Designing a nanobody against a four helix bundle protein

An isoleucine ends the target chain shown here, on a short loop beside a helical surface that mixes hydrophobic and acidic side chains. The target is a four helix bundle protein from Flavobacteriaceae, possibly a single domain of it, and the binder is a nanobody. Every structure and binding effect below is computed, with nothing measured.

Target sequence: MSKLEFIEVFKKRTKKLSIDIILLLNTQKKSPAINVITYQLIKSATSTAANYRASCIARSKKEFYAKMSITAEEADETVFWLEILLDSKLIEEESI

Starting nanobody: QVQLVESGGGLVQAGGTLKLSCAASGSIDSFIYLAWYRQAPGKQRELVASILLGVVIRYADSVKGRFTISKDNAENTLYLRMNSLKPEDTAVYYCKATSASGTERFDYWGQGTQVTVSS

A model of the two together, with the target as the first chain:
Amino acid sequence: MSKLEFIEVFKKRTKKLSIDIILLLNTQKKSPAINVITYQLIKSATSTAANYRASCIARSKKEFYAKMSITAEEADETVFWLEILLDSKLIEEESI
Amino acid sequence: QVQLVESGGGLVQAGGTLKLSCAASGSIDSFIYLAWYRQAPGKQRELVASILLGVVIRYADSVKGRFTISKDNAENTLYLRMNSLKPEDTAVYYCKATSASGTERFDYWGQGTQVTVSS
Repeated sequence: MSKLEFIEVFKKRTKKLSIDIILLLNTQKKSPAINVITYQLIKSATSTAANYRASCIARSKKEFYAKMSITAEEADETVFWLEILLDSKLIEEESI
Repeated sequence: QVQLVESGGGLVQAGGTLKLSCAASGSIDSFIYLAWYRQAPGKQRELVASILLGVVIRYADSVKGRFTISKDNAENTLYLRMNSLKPEDTAVYYCKATSASGTERFDYWGQGTQVTVSS
């Protein structure tokens, strides 16, 4: 896989993750808990995608590492909120 | 209409390995949730392993460290690799996929594949 192919794959994957999170949350009945988690999830997932794209146009190794560090932090936060959804039973796995 | 077809079940001795496959008739990448469930005789269907949004993986405590769930988007297939099999793993294994459209979720189930682990 070429470097350009790898970059495009990851851009698509991070964008797709953001879209799929929106699709999942659109199937949830609203509640104060879901509303808070929805805001946090959409924010962290879209930030992951945006910061990855920024790292791809970094003009130095220092800038690249800074953007990738933010990307990693936002990705981890996205996983955390998804785990909160699953563990709190706000999204039942049997019904997902 | 989406179809899921499981394969790879069979009879295996305790300590053995099996790899289950679940072939999807459409793009597996379109599902927000993919999972393996199992049902032993006289028991309720239970979650074995799941992938949420391609990023959050969960395992039942009874299989953690022995089973691995994965998917292959190019082959449109969900997998369950089962190592160190025990007689208590004997069950019919089912593939589940969930899609979302608008505000609706749609669940699809395979027909199941039998796994029998002899002592």

Numbering runs sequentially along each chain, without an antibody scheme. At the start, the binder's CDR1 loop meets target Lys16, Asp20 and Leu24, CDR2 lies against Ile21, Leu82 and Leu86, and CDR3 reaches Leu23 and Thr27. Both CDR1 and CDR3 touch that final isoleucine, Ile96. Mutations are always in the binder, and each variant is compared with the parent sequence, the best design up to that point.

1. Q: What happens with Tyr33Lys in CDR1 and Leu52Arg in CDR2? A: The variant is predicted to bind far more weakly and is dropped. In the parent, Tyr33 rests on target Ile96, and Leu52 on target Leu82 and Leu86. The variant has no reliable docked position. Placing charges against hydrophobic side chains is probably costly, though either mutation could be responsible.

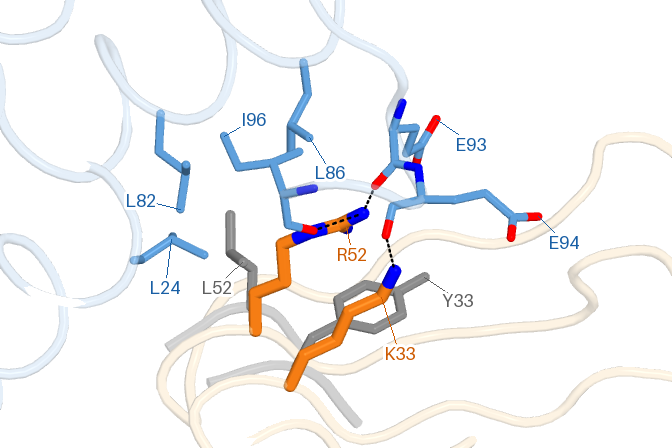
Leu52Arg and Tyr33Lys near target Leu82, Leu86 and Ile96, with old side chains gray, new ones orange and target residues blue. Dashes in these pictures mark polar contacts in a single prediction; the description keeps to bonds found in a majority of the models.

2. Q: How does Val56Tyr in CDR2 fare? A: Predicted binding is weaker, so valine stays. Val56 sits against target Leu82 and Leu86, whereas tyrosine touches Val79, Glu83 and Leu86. Binder Leu53 picks up target Leu24, but the large ring gives up Leu82, which suggests that a compact side chain fits this patch better.

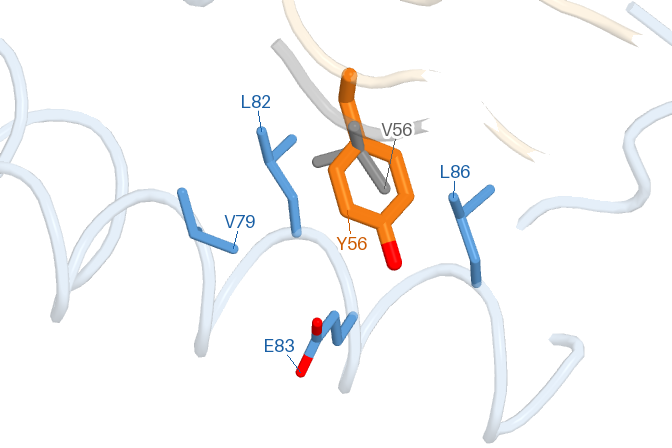
Val56Tyr beside target Val79, Leu82, Glu83 and Leu86.

3. Q: What if Val56Tyr comes with Tyr33Ile? A: This pair is predicted to bind more weakly and is set aside. Ile33 keeps the contact with target Ile96. Tyr56 hydrogen bonds to target Glu83 but again leaves Leu82, while binder Tyr37 and Arg105 gain hydrogen bonds to the target's terminal backbone. Since Val56Tyr is unfavorable alone, the effect of Ile33 is unclear.

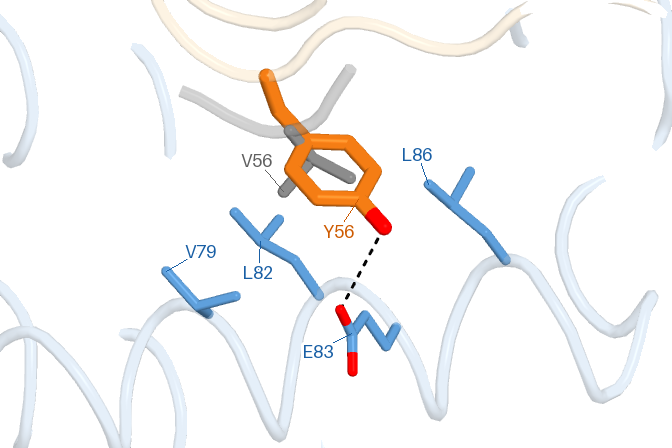
Val56Tyr among target Val79, Leu82, Glu83 and Leu86.

4. Q: What does Arg105Ile in CDR3 do? A: The variant is predicted to bind more tightly and becomes the parent sequence. Arginine lies against target Thr27 and Ile96 and hydrogen bonds to Thr27. Isoleucine gives up the bond but keeps both partners, plausibly covering them without the cost of burying a charge. Elsewhere, binder Leu47 and Ser50 engage target Glu93 and binder Leu52 reaches target Leu24, while Val56 loses target Leu86.

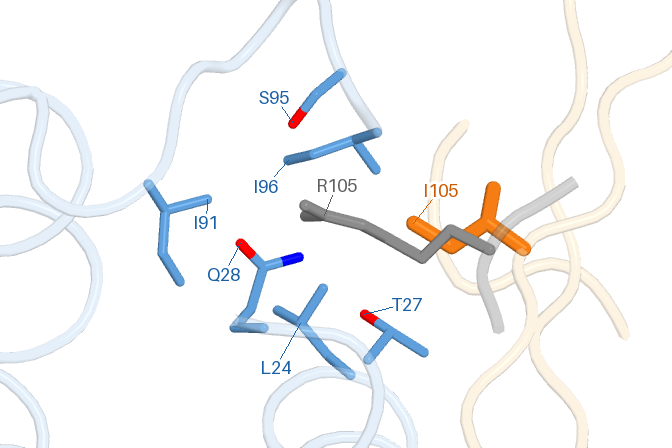
Arg105Ile near target Leu24, Thr27 and Ile96.

5. Q: What follows from Lys96Trp, at the base of CDR3? A: Much weaker binding is predicted, and lysine is kept. Binder Lys96 donates a hydrogen bond to the backbone of target Ile96. With tryptophan, no dependable complex emerges. The bulky ring may crowd the end of the target chain, and it removes a positive charge from an acidic neighborhood.

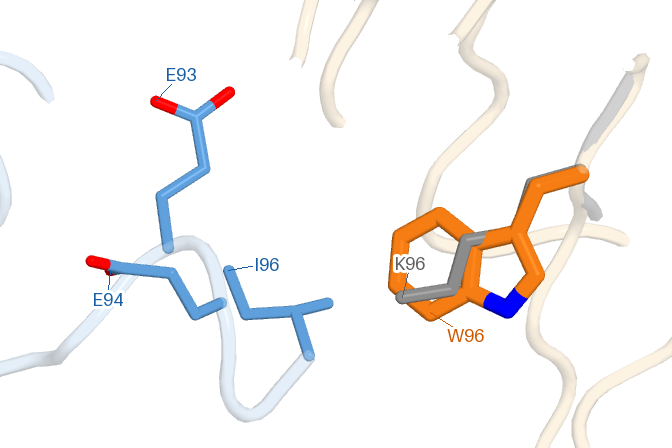
Lys96Trp near target Glu93, Glu94 and Ile96, with the variant laid onto the earlier design's pose.

6. Q: How do Asp29His, Ser50Ala and Gly102Met, one in each CDR, act together? A: They are predicted to bind far more weakly and are discarded. In the parent, Asp29 touches target Lys16 and bonds to it through the backbone, Ser50 hydrogen bonds to target Glu93, and Gly102 grazes target Leu23, Asn26 and Thr27. Alanine lacks the serine's hydroxyl, but the variant's placement is too uncertain to single out a cause.

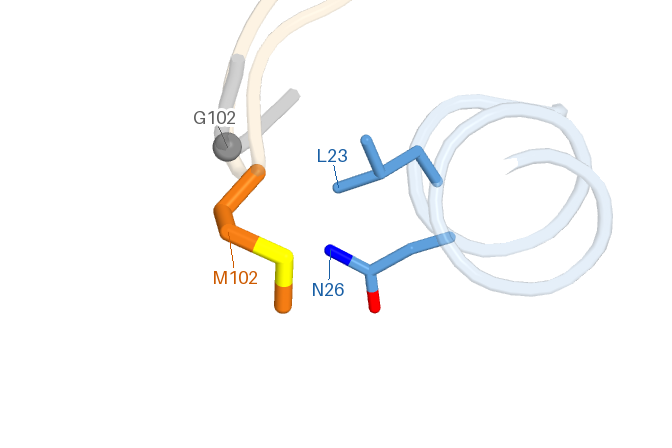
Gly102Met beside target Leu23 and Asn26.

7. Q: What about Thr98Val, Thr103Gly and Ile105Val, all in CDR3? A: The prediction is weaker binding, so the parent stands. Val98 still touches target Ile96 but lacks the hydroxyl to bond with its backbone. The shorter Val105 keeps target Thr27 and loses Ile96, while position 103 remains marginal. Binder Leu53 replaces Val55 on target Leu17, and Leu52 loses target Leu24. A looser hold on Ile96 is a likely explanation, though no mutation is isolated.

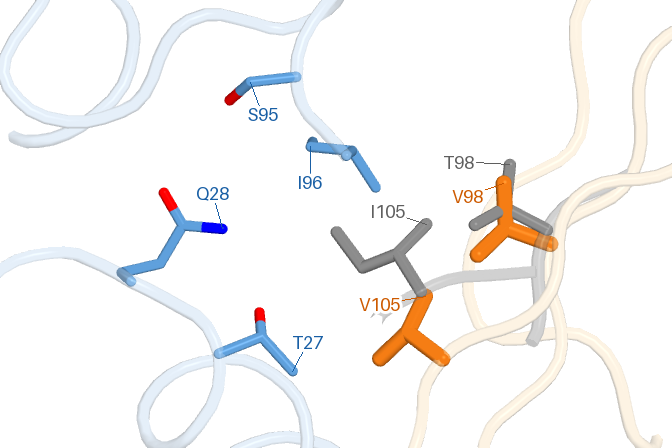
Ile105Val and Thr98Val near target Thr27, Ser95 and Ile96.

8. Q: What is the effect of Ala100Ile in CDR3? A: This variant is predicted to bind much more weakly and goes no further. Ala100 sets its methyl group against target Leu23, and the isoleucine version cannot be placed with confidence. Both residues are hydrophobic, so the likely problem is too little room for a larger, branched side chain.

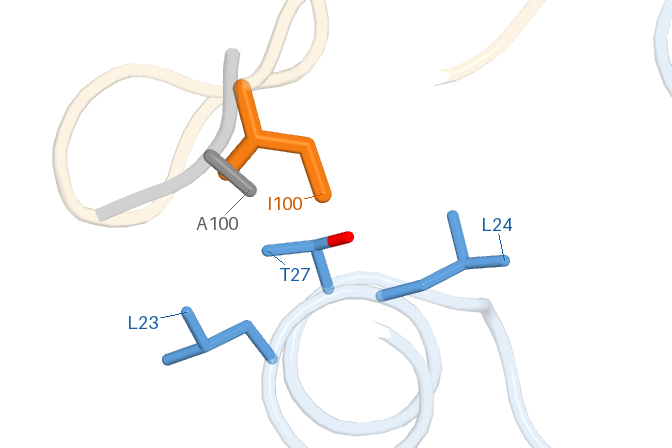
Ala100Ile near target Leu23, Leu24 and Thr27.

9. Q: How do Leu53Ile and Arg58Lys in CDR2 fare with Gly102Arg in CDR3? A: Binding is predicted to weaken, and none is kept. Ile53 retains target Asp20 and Ile21 but trades Leu82 for Leu24. Arg58 touches target Leu86 and forms salt bridges with Asp87 and Glu93, whereas lysine keeps the Glu93 bridge alone and approaches the like charge of target Lys89. Arg102 stays peripheral, and binder Ile105 loses target Ile96. Together these changes seem to outweigh new contacts from binder Tyr37 and Lys96 around target Glu93 and Glu94.

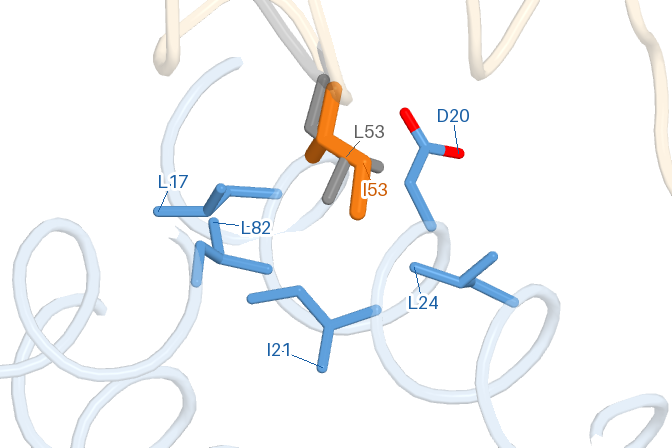
Leu53Ile among target Asp20, Ile21, Leu24 and Leu82.

10. Q: What does Ile32Glu in CDR1 bring? A: Far weaker binding is predicted, so isoleucine remains. Ile32 leans on target Asp20 and Leu24, while the glutamate variant finds no convincing position on the target. A carboxylate here would probably be repelled by Asp20 and poorly solvated beside the leucine.

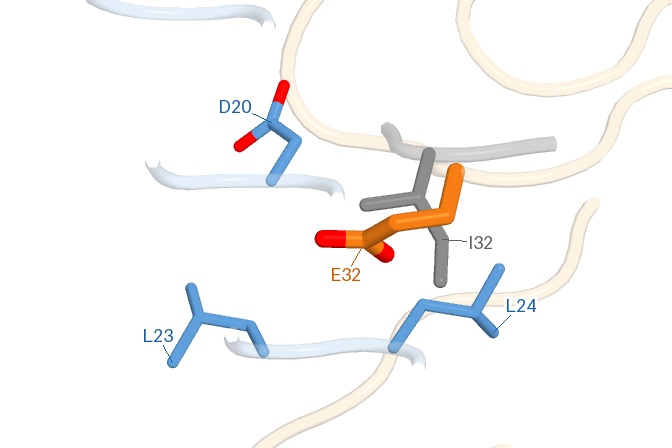
Ile32Glu near target Asp20, Leu23 and Leu24.

11. Q: What comes of combining Tyr33Arg, Leu53Val and Val56Pro? A: The combination is predicted to bind far more weakly and is dropped. In this parent, Tyr33 bonds to target Glu93 and covers Ile96, Leu53 spans target Asp20, Ile21 and Leu82, and Val56 meets target Leu82 and Glu83. The variant's contacts cannot be trusted. Losing the ring, shortening the leucine or constraining CDR2 with proline could each contribute.

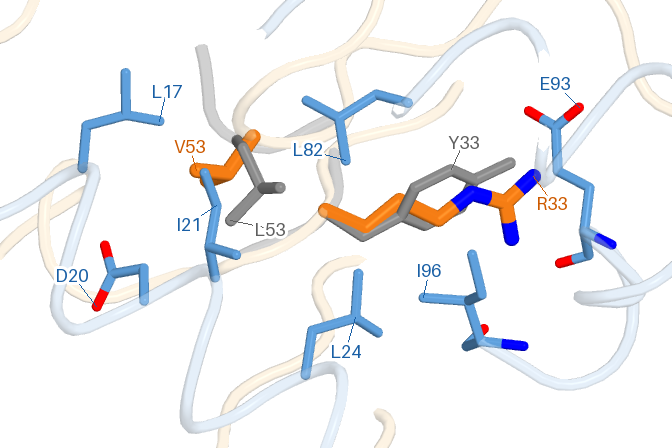
Tyr33Arg and Leu53Val near target Asp20, Ile21, Leu82, Glu93 and Ile96, with the variant laid onto the earlier design's pose.

12. Q: What changes with Ile32Met and Val56Ile? A: Predicted binding is about the same, and the parent is retained. Met32 keeps target Asp20 but loses Leu24. Ile56 holds target Leu82 and Glu83 and adds Val79. The backbone bond to target Lys16 passes from binder Asp29 to Ser30. Both mutations appear tolerated, although opposing effects could be cancelling.

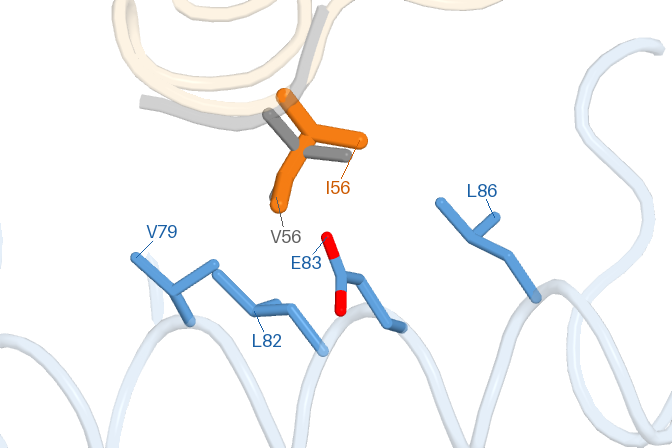
Val56Ile beside target Val79, Leu82, Glu83 and Leu86.

13. Q: How do Ile32Val and Tyr33His fare in CDR1? A: Tighter binding is predicted, and both pass into the new parent sequence. Val32 stays on target Asp20 and lets go of Leu24. His33, like tyrosine, bonds to target Glu93 and lies against Glu93 and Ile96. Binder Leu47 adds target Glu94, while Leu52 loses target Leu24. These small shifts do not explain the gain.

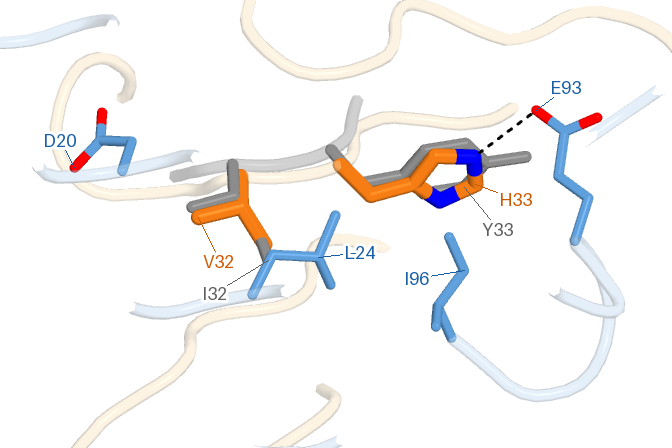
Tyr33His and Ile32Val near target Asp20, Leu24, Glu93 and Ile96.

14. Q: What happens with Leu52Asn, Lys96Arg and Gly102Lys? A: The variant is predicted to bind much more weakly and is discarded. It docks differently, with Asn52 leaving target Leu86 for Asp76 and Val79. Binder Arg96 abandons the backbone of target Ile96 for a salt bridge with Glu83, and Lys102 meets target Asp20, Leu23 and Leu24. Losing a hydrophobic anchor at 52 would fit this and variant 1, but neither tests it alone.

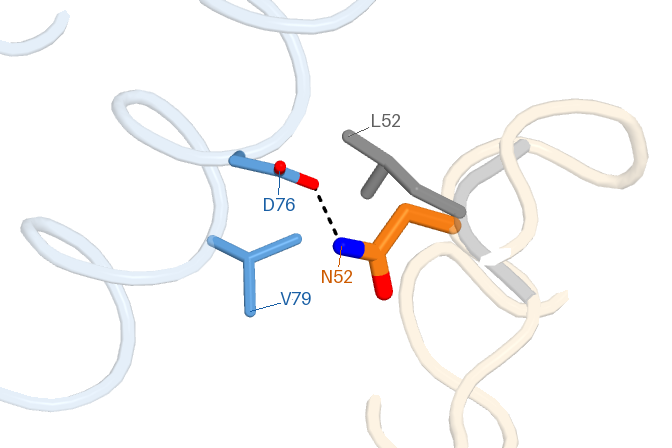
Leu52Asn near target Asp76 and Val79, with the old binder laid onto the new pose.

15. Q: What does Thr103Arg in CDR3 do? A: It leaves predicted binding essentially unchanged, so threonine stays. Either side chain only brushes target Asn26 and Thr27. The position probably faces enough solvent to accept a long, charged residue without benefit or penalty.

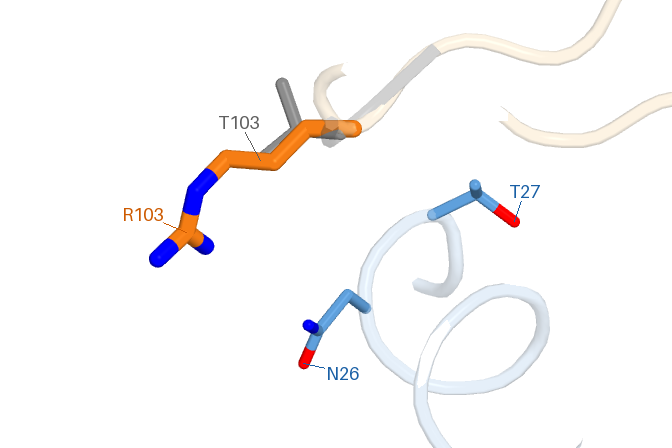
Thr103Arg beside target Asn26 and Thr27.

16. Q: How do His33Tyr, Thr103Gly and Asp107Gln act together? A: This variant is predicted to bind more tightly, and all three are kept. Tyr33 holds the same target partners as histidine, Glu93 and Ile96, and Gly103 remains marginal. Asp107 has no steady contact, but glutamine rests on target Ile96 and hydrogen bonds to the backbone of Ser95 and Ile96. Binder Thr98 also regains its bond to Ile96, and Leu52 adds target Leu82, while Leu47 loses target Glu94. Replacing an acid with an amide near the acidic chain end is a plausible, unisolated cause.

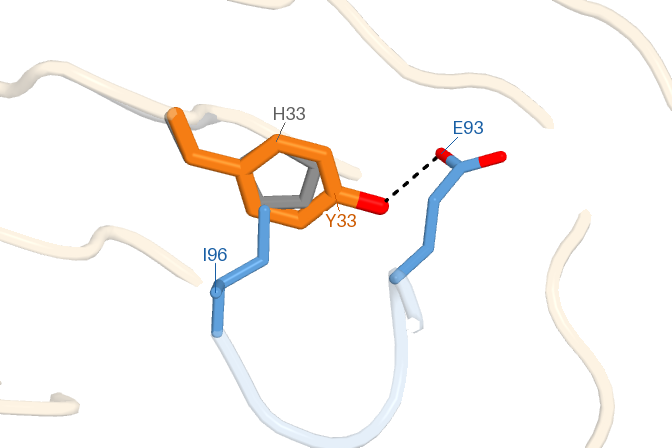
His33Tyr beside target Glu93 and Ile96.

Variant 16 is the best design overall. It differs from the start by Ile32Val, Thr103Gly, Arg105Ile and Asp107Gln, and is predicted to bind far more tightly, with a confidently modelled interface.

Final nanobody: QVQLVESGGGLVQAGGTLKLSCAASGSIDSFVYLAWYRQAPGKQRELVASILLGVVIRYADSVKGRFTISKDNAENTLYLRMNSLKPEDTAVYYCKATSASGGEIFQYWGQGTQVTVSS

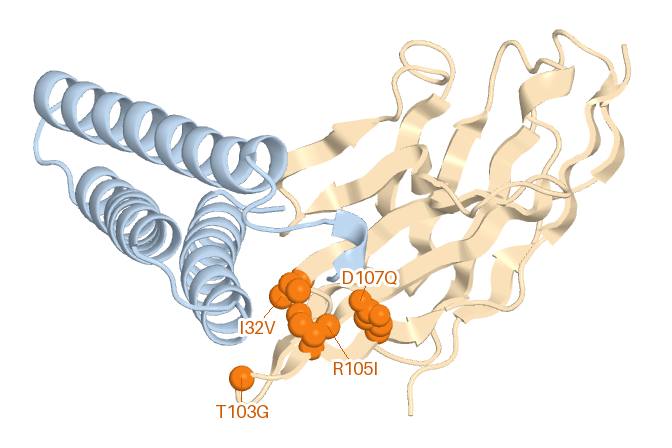
The whole final complex, with the target pale blue, the binder pale orange and side chains that differ from the start as orange spheres.

What does this target want from a binder? The predictions favor surrounding target Ile96 with hydrophobic cover and hydrogen bond donors. Binder Ile105 and a ring at 33, tyrosine or histidine, supply the cover, while Lys96, Thr98 and Gln107 bond to its backbone. This site may differ if the natural chain continues further.

Along the helices, the predictions favor aliphatic side chains: Leu52, Leu53, Val55 and Val56 over the patch formed by target Leu17, Ile21, Val79, Leu82 and Leu86, Val32 against target Asp20, and a small Ala100 against target Leu23. Binder Arg58 pairs with target Asp87 and Glu93, and Tyr33 and Ser50 also bond to Glu93. Position 103 appears permissive.

The clearest things to avoid, each predicted to weaken binding alone, are glutamate at 32, tyrosine at 56, tryptophan at 96 and isoleucine at 100. Positive charges at 33 and polar or charged residues at 52 also look unfavorable, though they appear only alongside other mutations.